# Nanobody design against a bacterial L,D-TPase catalytic domain-containing protein

Target sequence: MWTRTRQTALPALLFAGLAACTADPYLEPLPRDDAGNAEASASQSAGQGTDQAEARKALLPRLADKVIVDKGRRQLHLVDDGQVFLTFKVALGSKPSGPKRAEGDGRTPEGSYVLDWRNPDSRFYRSIHISYPSPGDIRRARREGVDPGDNIMIHGLPADFEWMGRSHALTDWTEGCIAVTNEEMDLIWKSVPPGTPIEIRP

Starting nanobody (both chains numbered sequentially): EVQLVESGGGLVQAGGSLRLFCAASGFTSDSLFSAWLRQAPGKRREWVALIFNNGILDYADSVKDRFTISRDNAKNTVSLQMNSLKPEDTAIYFCARLMRDLRALWGQGTQVTVSS

This is the structural model for those sequences.
């Protein structure tokens, strides 16, 4: 019986969606692709031909081709063709200055990564995985003799604390993940497909 | 294990003041924030005040300038000073904490009744 993986793990497993492999979807054993249900307004149909095509475009979410996180400003930007079209205030890791170097250091990574998979059943509502550690992060960690850590996400809020809304981001409370409200996570979910690049800047 | 216990509730006349206390019985100093919430009869629970471990505060608009949240780290307590009380403030008041390990802790609540 292998199904126990990672459910009772420590705070890192709370971001864990950490360990949702073959054993536990809350442990990120396999990312869930939930893009199919992003069409929340599919029940609304337009009337005429060309006008119907324009109405369908208006119903589709705008897609980001890049996500930018400005750590110093606590902002996450959705970008399409160089144009920022949504900006969210975020909470970072409890040690927000400087890039993540080691498991447990409370820091949010800096650099270029990919938003490579996502979990619709996170303890933090929904989560999107950031491809930390990169090969460069791994090489640096080896030189320094440390574990670089893993399971860095963009995610929402725990259900018990959804009522906090934007006030959650008055402090940096994560262990390195990037947190938004659940409403903001829904917008990111609809606009950021798996494979979207992310740049995390100081 | 940490348990939260509220106290200080009671009956007070409109325009009066009351101070609520939330004590933690276990030994932990590492919370991310503490909060006061309230639930009036027939209404959903709503937050009223937040205090983060770095001292940042926030208040619901309905209580802003009348309520003050504060923390005494030595006594491991969080308080809510409630001034200029109105009948609309009548509710069960709950304290909550989010711990750094992301456990949510709740008290059982204390009744506040504001009579006109």
């Amino acid at each position: 019986m292998w199904t126990r993986t990672r459910q009772t793990a420590l705070p890192a497993l709370l971001f864990a969606g950490l360990a949702a492999c073959t054993a536990d979807p809350y442990l990120e054993p396999l990312p869930r692709d939930d893009a199919g249900n992003a069409e929340a307004s599919a029940s609304q149909s337009a009337g005429q031909g060309t006008d119907q095509a324009e109405a369908r475009k208006a119903l589709l979410p705008r897609l980001a081709d890049k996500v930018i996180v400005d750590k110093g400003r606590r902002q996450l930007h959705l970008v399409d063709d160089g144009q920022v079209f949504l900006t969210f205030k975020v909470a970072l890791g409890s040690k927000p200055s400087g890039p993540k170097r080691a498991e447990g250091d409370g820091r949010t990574p800096e650099g270029s990564y990919v938003l490579d998979w996502r979990n619709p059943d996170s303890r933090f509502y929904r989560s999107i995985h950031i491809s930390y550690p990169s090969p460069g992060d791994i090489r640096r960690a080896r030189r320094e003799g440390v574990d670089p850590g893993d399971n860095i996400m963009i995610h929402g809020l725990p259900a018990d604390f959804e009522w906090m809304g934007r006030s959650h981001a008055l402090t940096d409370w994560t262990e390195g993940c990037i947190a938004v409200t659940n409403e903001e996570m829904d917008l990111i979910w609809k606009s950021v497909p798996p494979g979207t690049p992310i740049e995390i800047r100081p | 294990e940490v348990q939260l216990v509220e106290s200080g509730g009671g009956l007070v006349q409109a325009g009066g003041s009351l101070r609520l206390f939330c004590a933690a019985s276990g030994f932990t100093s590492d919370s991310l924030f503490s909060a006061w919430l309230r639930q009036a009869p027939g209404k959903r629970r709503e937050w009223v005040a937040l205090i983060f471990n770095n001292g940042i505060l926030d208040y619901a608009d309905s209580v802003k300038d009348r309520f003050t949240i504060s923390r005494d780290n030595a006594k491991n307590t969080v308080s809510l000073q409630m001034n200029s009380l109105k009948p609309e403030d009548t509710a069960i008041y709950f304290c909550a904490r989010l711990m750094r390990d992301l456990r949510a802790l709740w008290g059982q609540g204390t009744q506040v009744t504001v009579s006109s």

All structures and binding effects here are computed, not measured, and may be mistaken.

## CDR1 and CDR2 near target residues 170–173

The first variant makes the change L32V in CDR1, where Leu32 only grazes the target's Trp173. Predicted binding is essentially unchanged, and the starting design is kept. Val32 rests against Trp173, but trading one aliphatic side chain for another seems to matter little here.

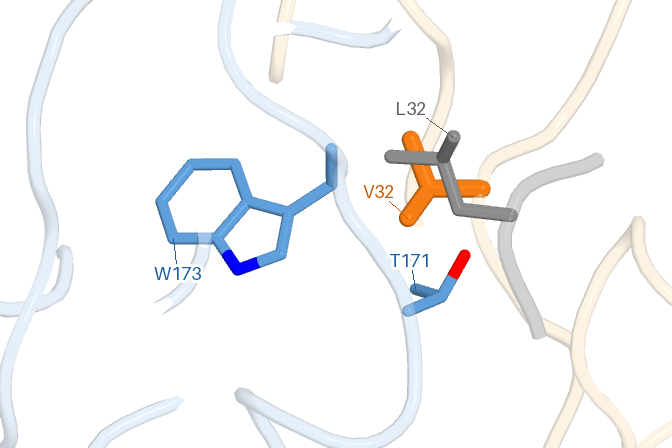
L32V beside target Thr171 and Trp173, with the old side chain in gray, the new one in orange and target residues in blue. In every panel, a dashed line is a polar contact in that particular model; a bond that most other predictions lack is treated as absent in the text.

I56V shortens a CDR2 residue that lies against the target's Leu170. The calculation favors this variant, which becomes the best design so far. Val56 touches target Thr171 instead. Binder Leu102 reaches target Arg123, while binder Phe33 and Leu50 lose contact with target Trp163. The smaller side chain may let the nanobody settle differently.

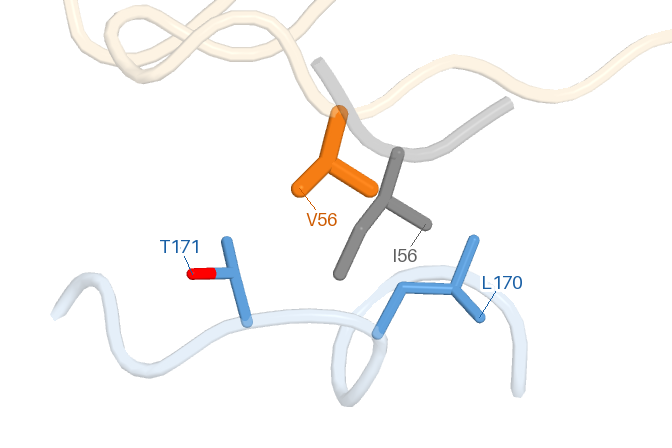
I56V with target Leu170 and Thr171.

## CDR3 near target Asp160 and Phe161

A104T replaces a CDR3 alanine that contacts the target's Asp160 and Phe161. The result is a predicted gain, and the change is carried forward. Thr104 keeps both partners, and binder Leu102 no longer touches target Arg123. Threonine, with a methyl and a hydroxyl, plausibly suits a spot that is part aromatic and part charged, although no new hydrogen bond appears.

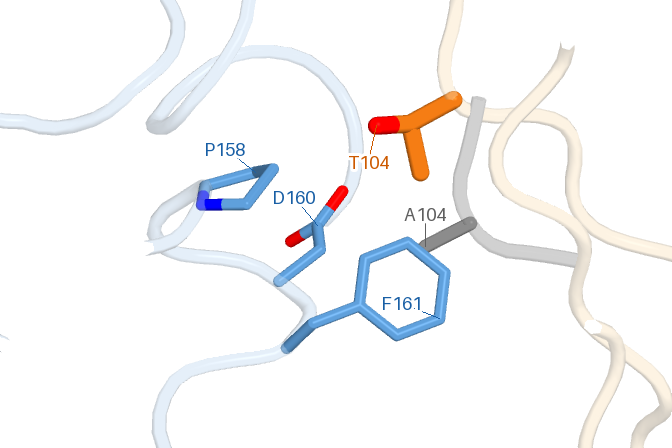
A104T with target Pro158, Asp160 and Phe161.

At the base of CDR3, A96Y enlarges a residue that sits against the target's Phe161. Predicted binding is much weaker, so Ala96 stays. Tyr96 hydrogen-bonds to the backbone of target Asp160 and touches Trp163, but the pose shifts. Binder Phe33 trades target Phe161 and Trp173 for Trp163, and binder Ala35 loses Trp163. The ring probably needs more room than this position offers.

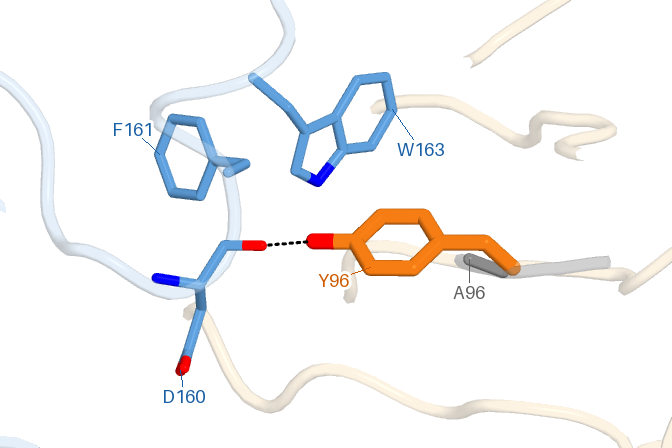
A96Y with target Asp160, Phe161 and Trp163, the old binder laid onto the new pose.

## The flanks at target Trp173 and Phe124

L32K puts a positive charge in place of Leu32, which now lies against the target's Trp173. The calculation disfavors it, and the leucine is retained. Lys32 keeps the Trp173 contact, hydrogen-bonds to that residue's backbone and forms a salt bridge with target Glu175. These added contacts do not explain the loss.

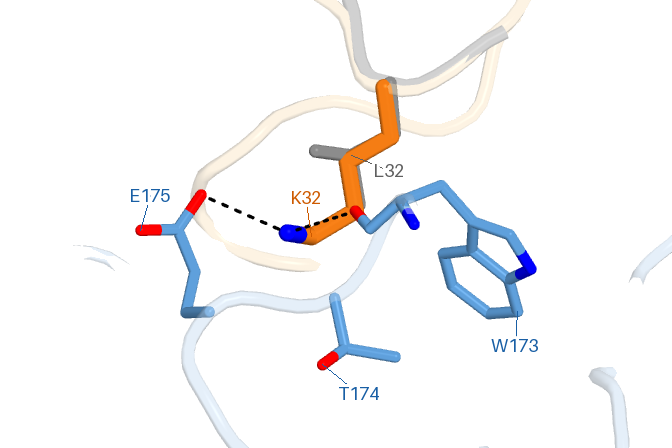
L32K with target Trp173, Thr174 and Glu175.

In CDR3, L102D swaps a leucine touching the target's Phe124 for an acid. This is predicted to strengthen binding and joins the best design so far. Asp102 still meets Phe124 and hydrogen-bonds to the backbone of target Ala20, while binder Leu98 gains contact with target Trp173. The new bond may help, as may a negative charge near the target's Arg123, though no salt bridge is seen.

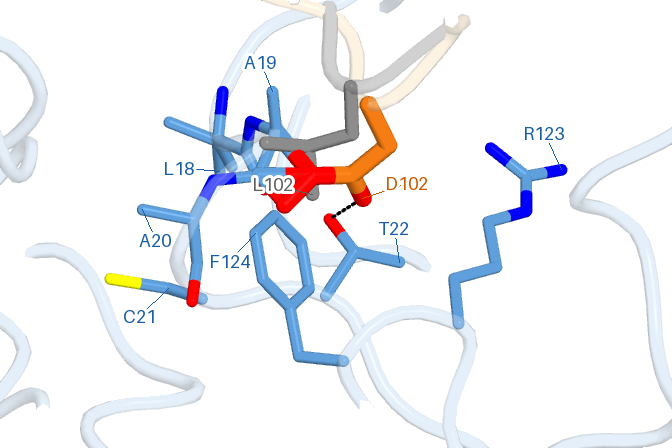
L102D with target residues 18–22, Arg123 and Phe124, the old binder laid onto the new pose.

## Polar side chains of CDR2 and CDR3

N54D alters a CDR2 asparagine that touches and hydrogen-bonds to the target's Thr171. The change is predicted to be tolerated, with no advantage, and is not adopted. Asp54 makes the same contacts, presumably because either side chain can accept a hydrogen bond.

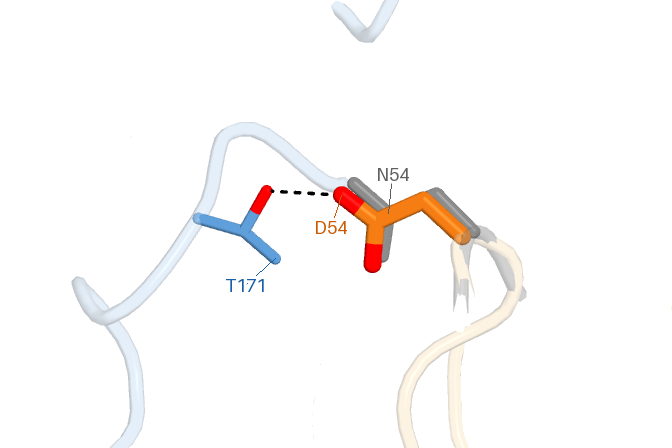
N54D with target Thr171.

T104I removes the hydroxyl from the residue facing the target's Asp160 and Phe161. Predicted binding holds level, so Thr104 remains. Ile104 keeps both contacts and adds target Pro158, which binder Leu98 loses. The branched shape shared by threonine and isoleucine may therefore matter more than the hydroxyl.

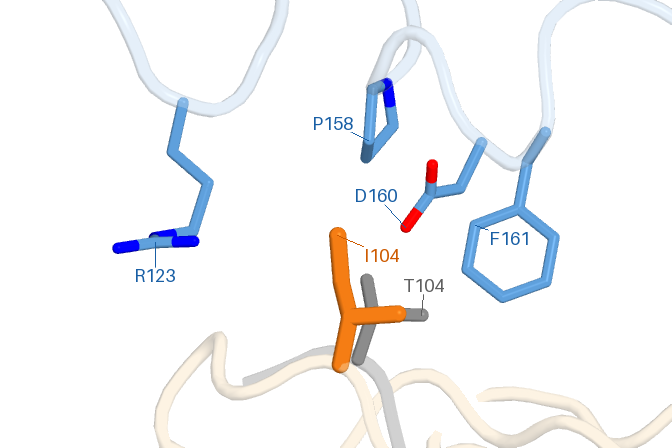
T104I with target Arg123, Pro158, Asp160 and Phe161.

D58T replaces a CDR2 aspartate that hydrogen-bonds to the target's Ser167 and leans on Leu170. There is no clear predicted gain or loss, and Asp58 is kept. Thr58 retains only the Leu170 contact, which suggests that the hydrogen bond is dispensable.

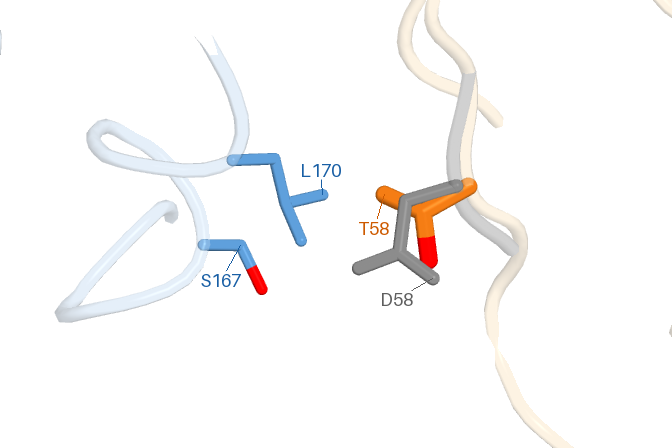
D58T with target Ser167 and Leu170.

## The aromatics around target Met164

F52Y adds a hydroxyl to a CDR2 ring surrounded by the target's Met164, His168, Thr171 and Trp173. The variant is strongly disfavored by the calculation and is dropped. The nanobody can no longer be placed reliably, so its contacts cannot be read. The site may be too snug for an extra atom.

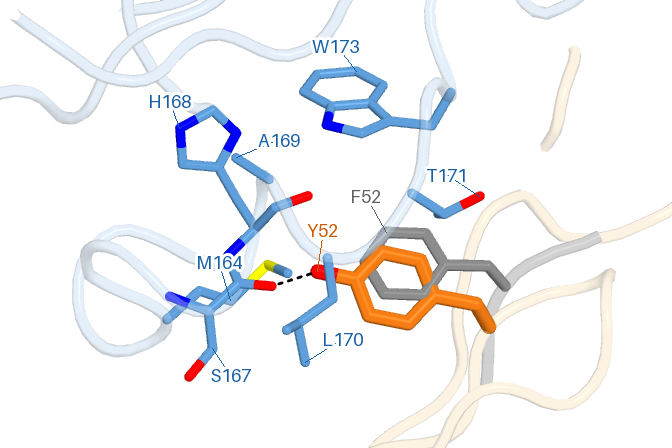
F52Y with target Met164, Ser167, His168, Leu170, Thr171 and Trp173.

In CDR1, F33K substitutes lysine for a phenylalanine that contacts the target's Phe161, Met164 and Trp173. A large predicted loss follows, and Phe33 stays. The modelled binding position is again uncertain. A flexible, charged chain is probably a poor replacement for a ring among these hydrophobic residues.

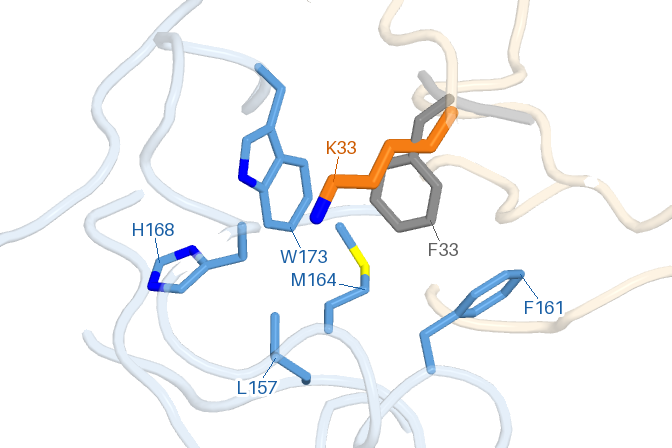
F33K with target Leu157, Phe161, Met164, His168 and Trp173, the variant laid onto the earlier design's pose.

F52W tries a larger ring at the position that meets the target's Met164, His168, Thr171 and Trp173. It is predicted to be very damaging and is discarded. No dependable pose emerges. Together with the tyrosine result, this suggests a space that fits phenylalanine and little more.

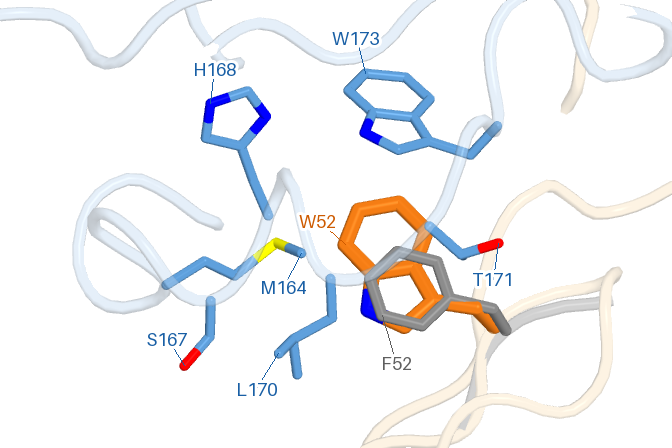
F52W with target Met164, Ser167, His168, Leu170, Thr171 and Trp173, the variant laid onto the earlier design's pose.

## CDR1 and CDR3 between target Trp173 and Arg123

L32K is tried again, now in a design carrying Asp102, with Leu32 still against the target's Trp173. This time predicted binding is stronger, and the variant becomes the best design so far. Lys32 touches Trp173 without its earlier hydrogen bond or salt bridge. Binder Arg100 gains a hydrogen bond to the backbone of target Gly104, and binder Leu98 leaves Trp173. The two lysine variants differ only at position 102, so the benefit appears to depend on that background, perhaps through how CDR3 sits.

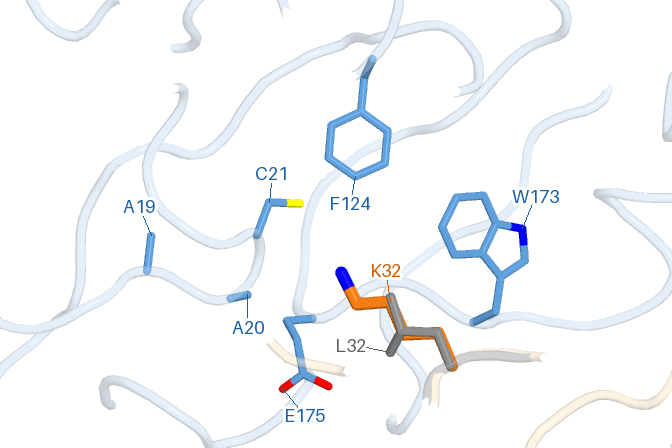
L32K with target residues 19–21, Phe124, Trp173 and Glu175.

L98Y enlarges a CDR3 leucine nestled among the target's Phe124, Pro158 and Phe161. It is predicted to weaken binding sharply, so Leu98 is kept. Tyr98 has the same partners, but binder Arg100 and Trp106 lose their hydrogen bonds to target Gly104 and Asp160, respectively. Binder Leu50 also parts from target Trp163. The bulkier ring likely pushes the surrounding interface out of place.

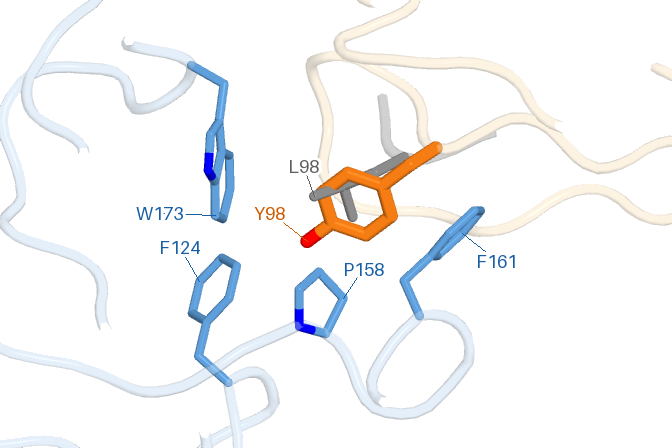
L98Y with target Phe124, Pro158, Phe161 and Trp173.

R103E reverses the charge of a CDR3 residue that just brushes the target's Arg123. The predicted effect is neutral, and the change is not taken up. Glu103 is equally peripheral, probably too loosely engaged for the opposite charges to count.

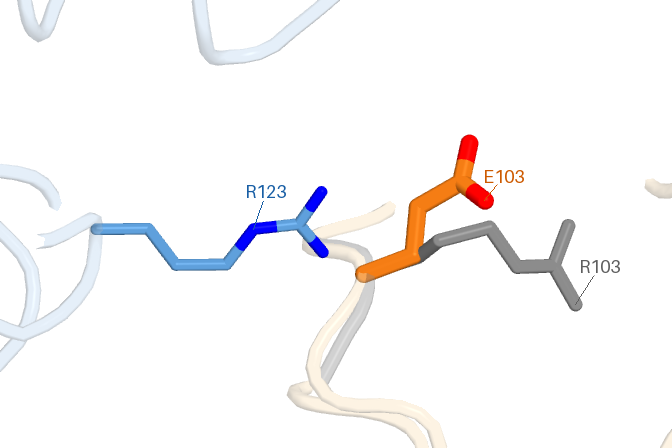
R103E with target Arg123, the old binder laid onto the new pose.

## CDR2 at target Ser167 and Leu170

D58F puts a ring in place of the aspartate that hydrogen-bonds to the target's Ser167 and touches Leu170. Predicted binding is far weaker, and Asp58 stays. Phe58 keeps only Leu170, and binder Leu50, Phe52 and Asn54 lose close contact with target Trp163, His168 and Thr171, respectively. Threonine gives up the same hydrogen bond at no evident cost, so bulk is the likelier cause.

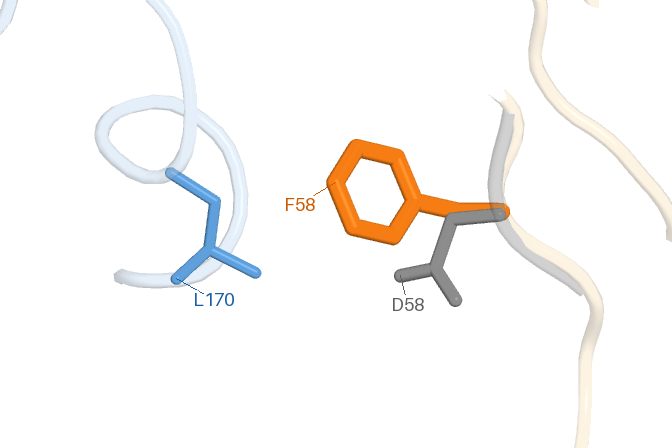
D58F with target Leu170, the old binder laid onto the new pose.

## The resulting design

The best design overall carries I56V, A104T, L102D and L32K. The calculation strongly favors it over the start and is confident of its interface.

Final sequence: EVQLVESGGGLVQAGGSLRLFCAASGFTSDSKFSAWLRQAPGKRREWVALIFNNGVLDYADSVKDRFTISRDNAKNTVSLQMNSLKPEDTAIYFCARLMRDDRTLWGQGTQVTVSS

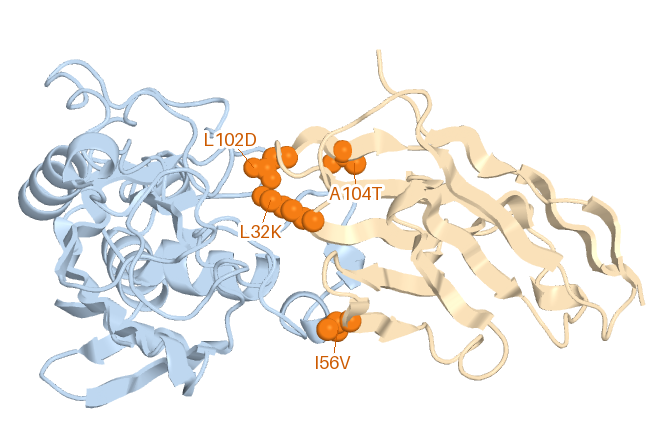
The final complex, with the target pale blue, the binder pale orange and side chains that differ from the start as orange spheres.

## What this target wants from a binder

The predictions favor a close, hydrophobic fit around the target's Phe161, Trp163, Met164 and Trp173. On the binder, they favor phenylalanine at 33 and 52, a small residue at 96 and leucine at 98. Binder Ala35, Leu37, Trp47 and Leu50 surround target Trp163, although none is varied here.

The rim allows more choice. Binder position 54 takes asparagine or aspartate as a hydrogen-bond partner for target Thr171, and 56 prefers valine to isoleucine. Position 58 accepts aspartate or threonine, and 104 suits a branched threonine or isoleucine. Aspartate is favored over leucine at 102, and lysine at 32 is favored only alongside it. In the final model, binder Arg100 pairs with target Glu175, and binder Trp106 hydrogen-bonds to target Asp160.

The calculations argue against larger rings at 52, aromatic bulk at 58, 96 or 98, and lysine at 33. They also caution that an added hydrogen bond or salt bridge need not improve predicted binding.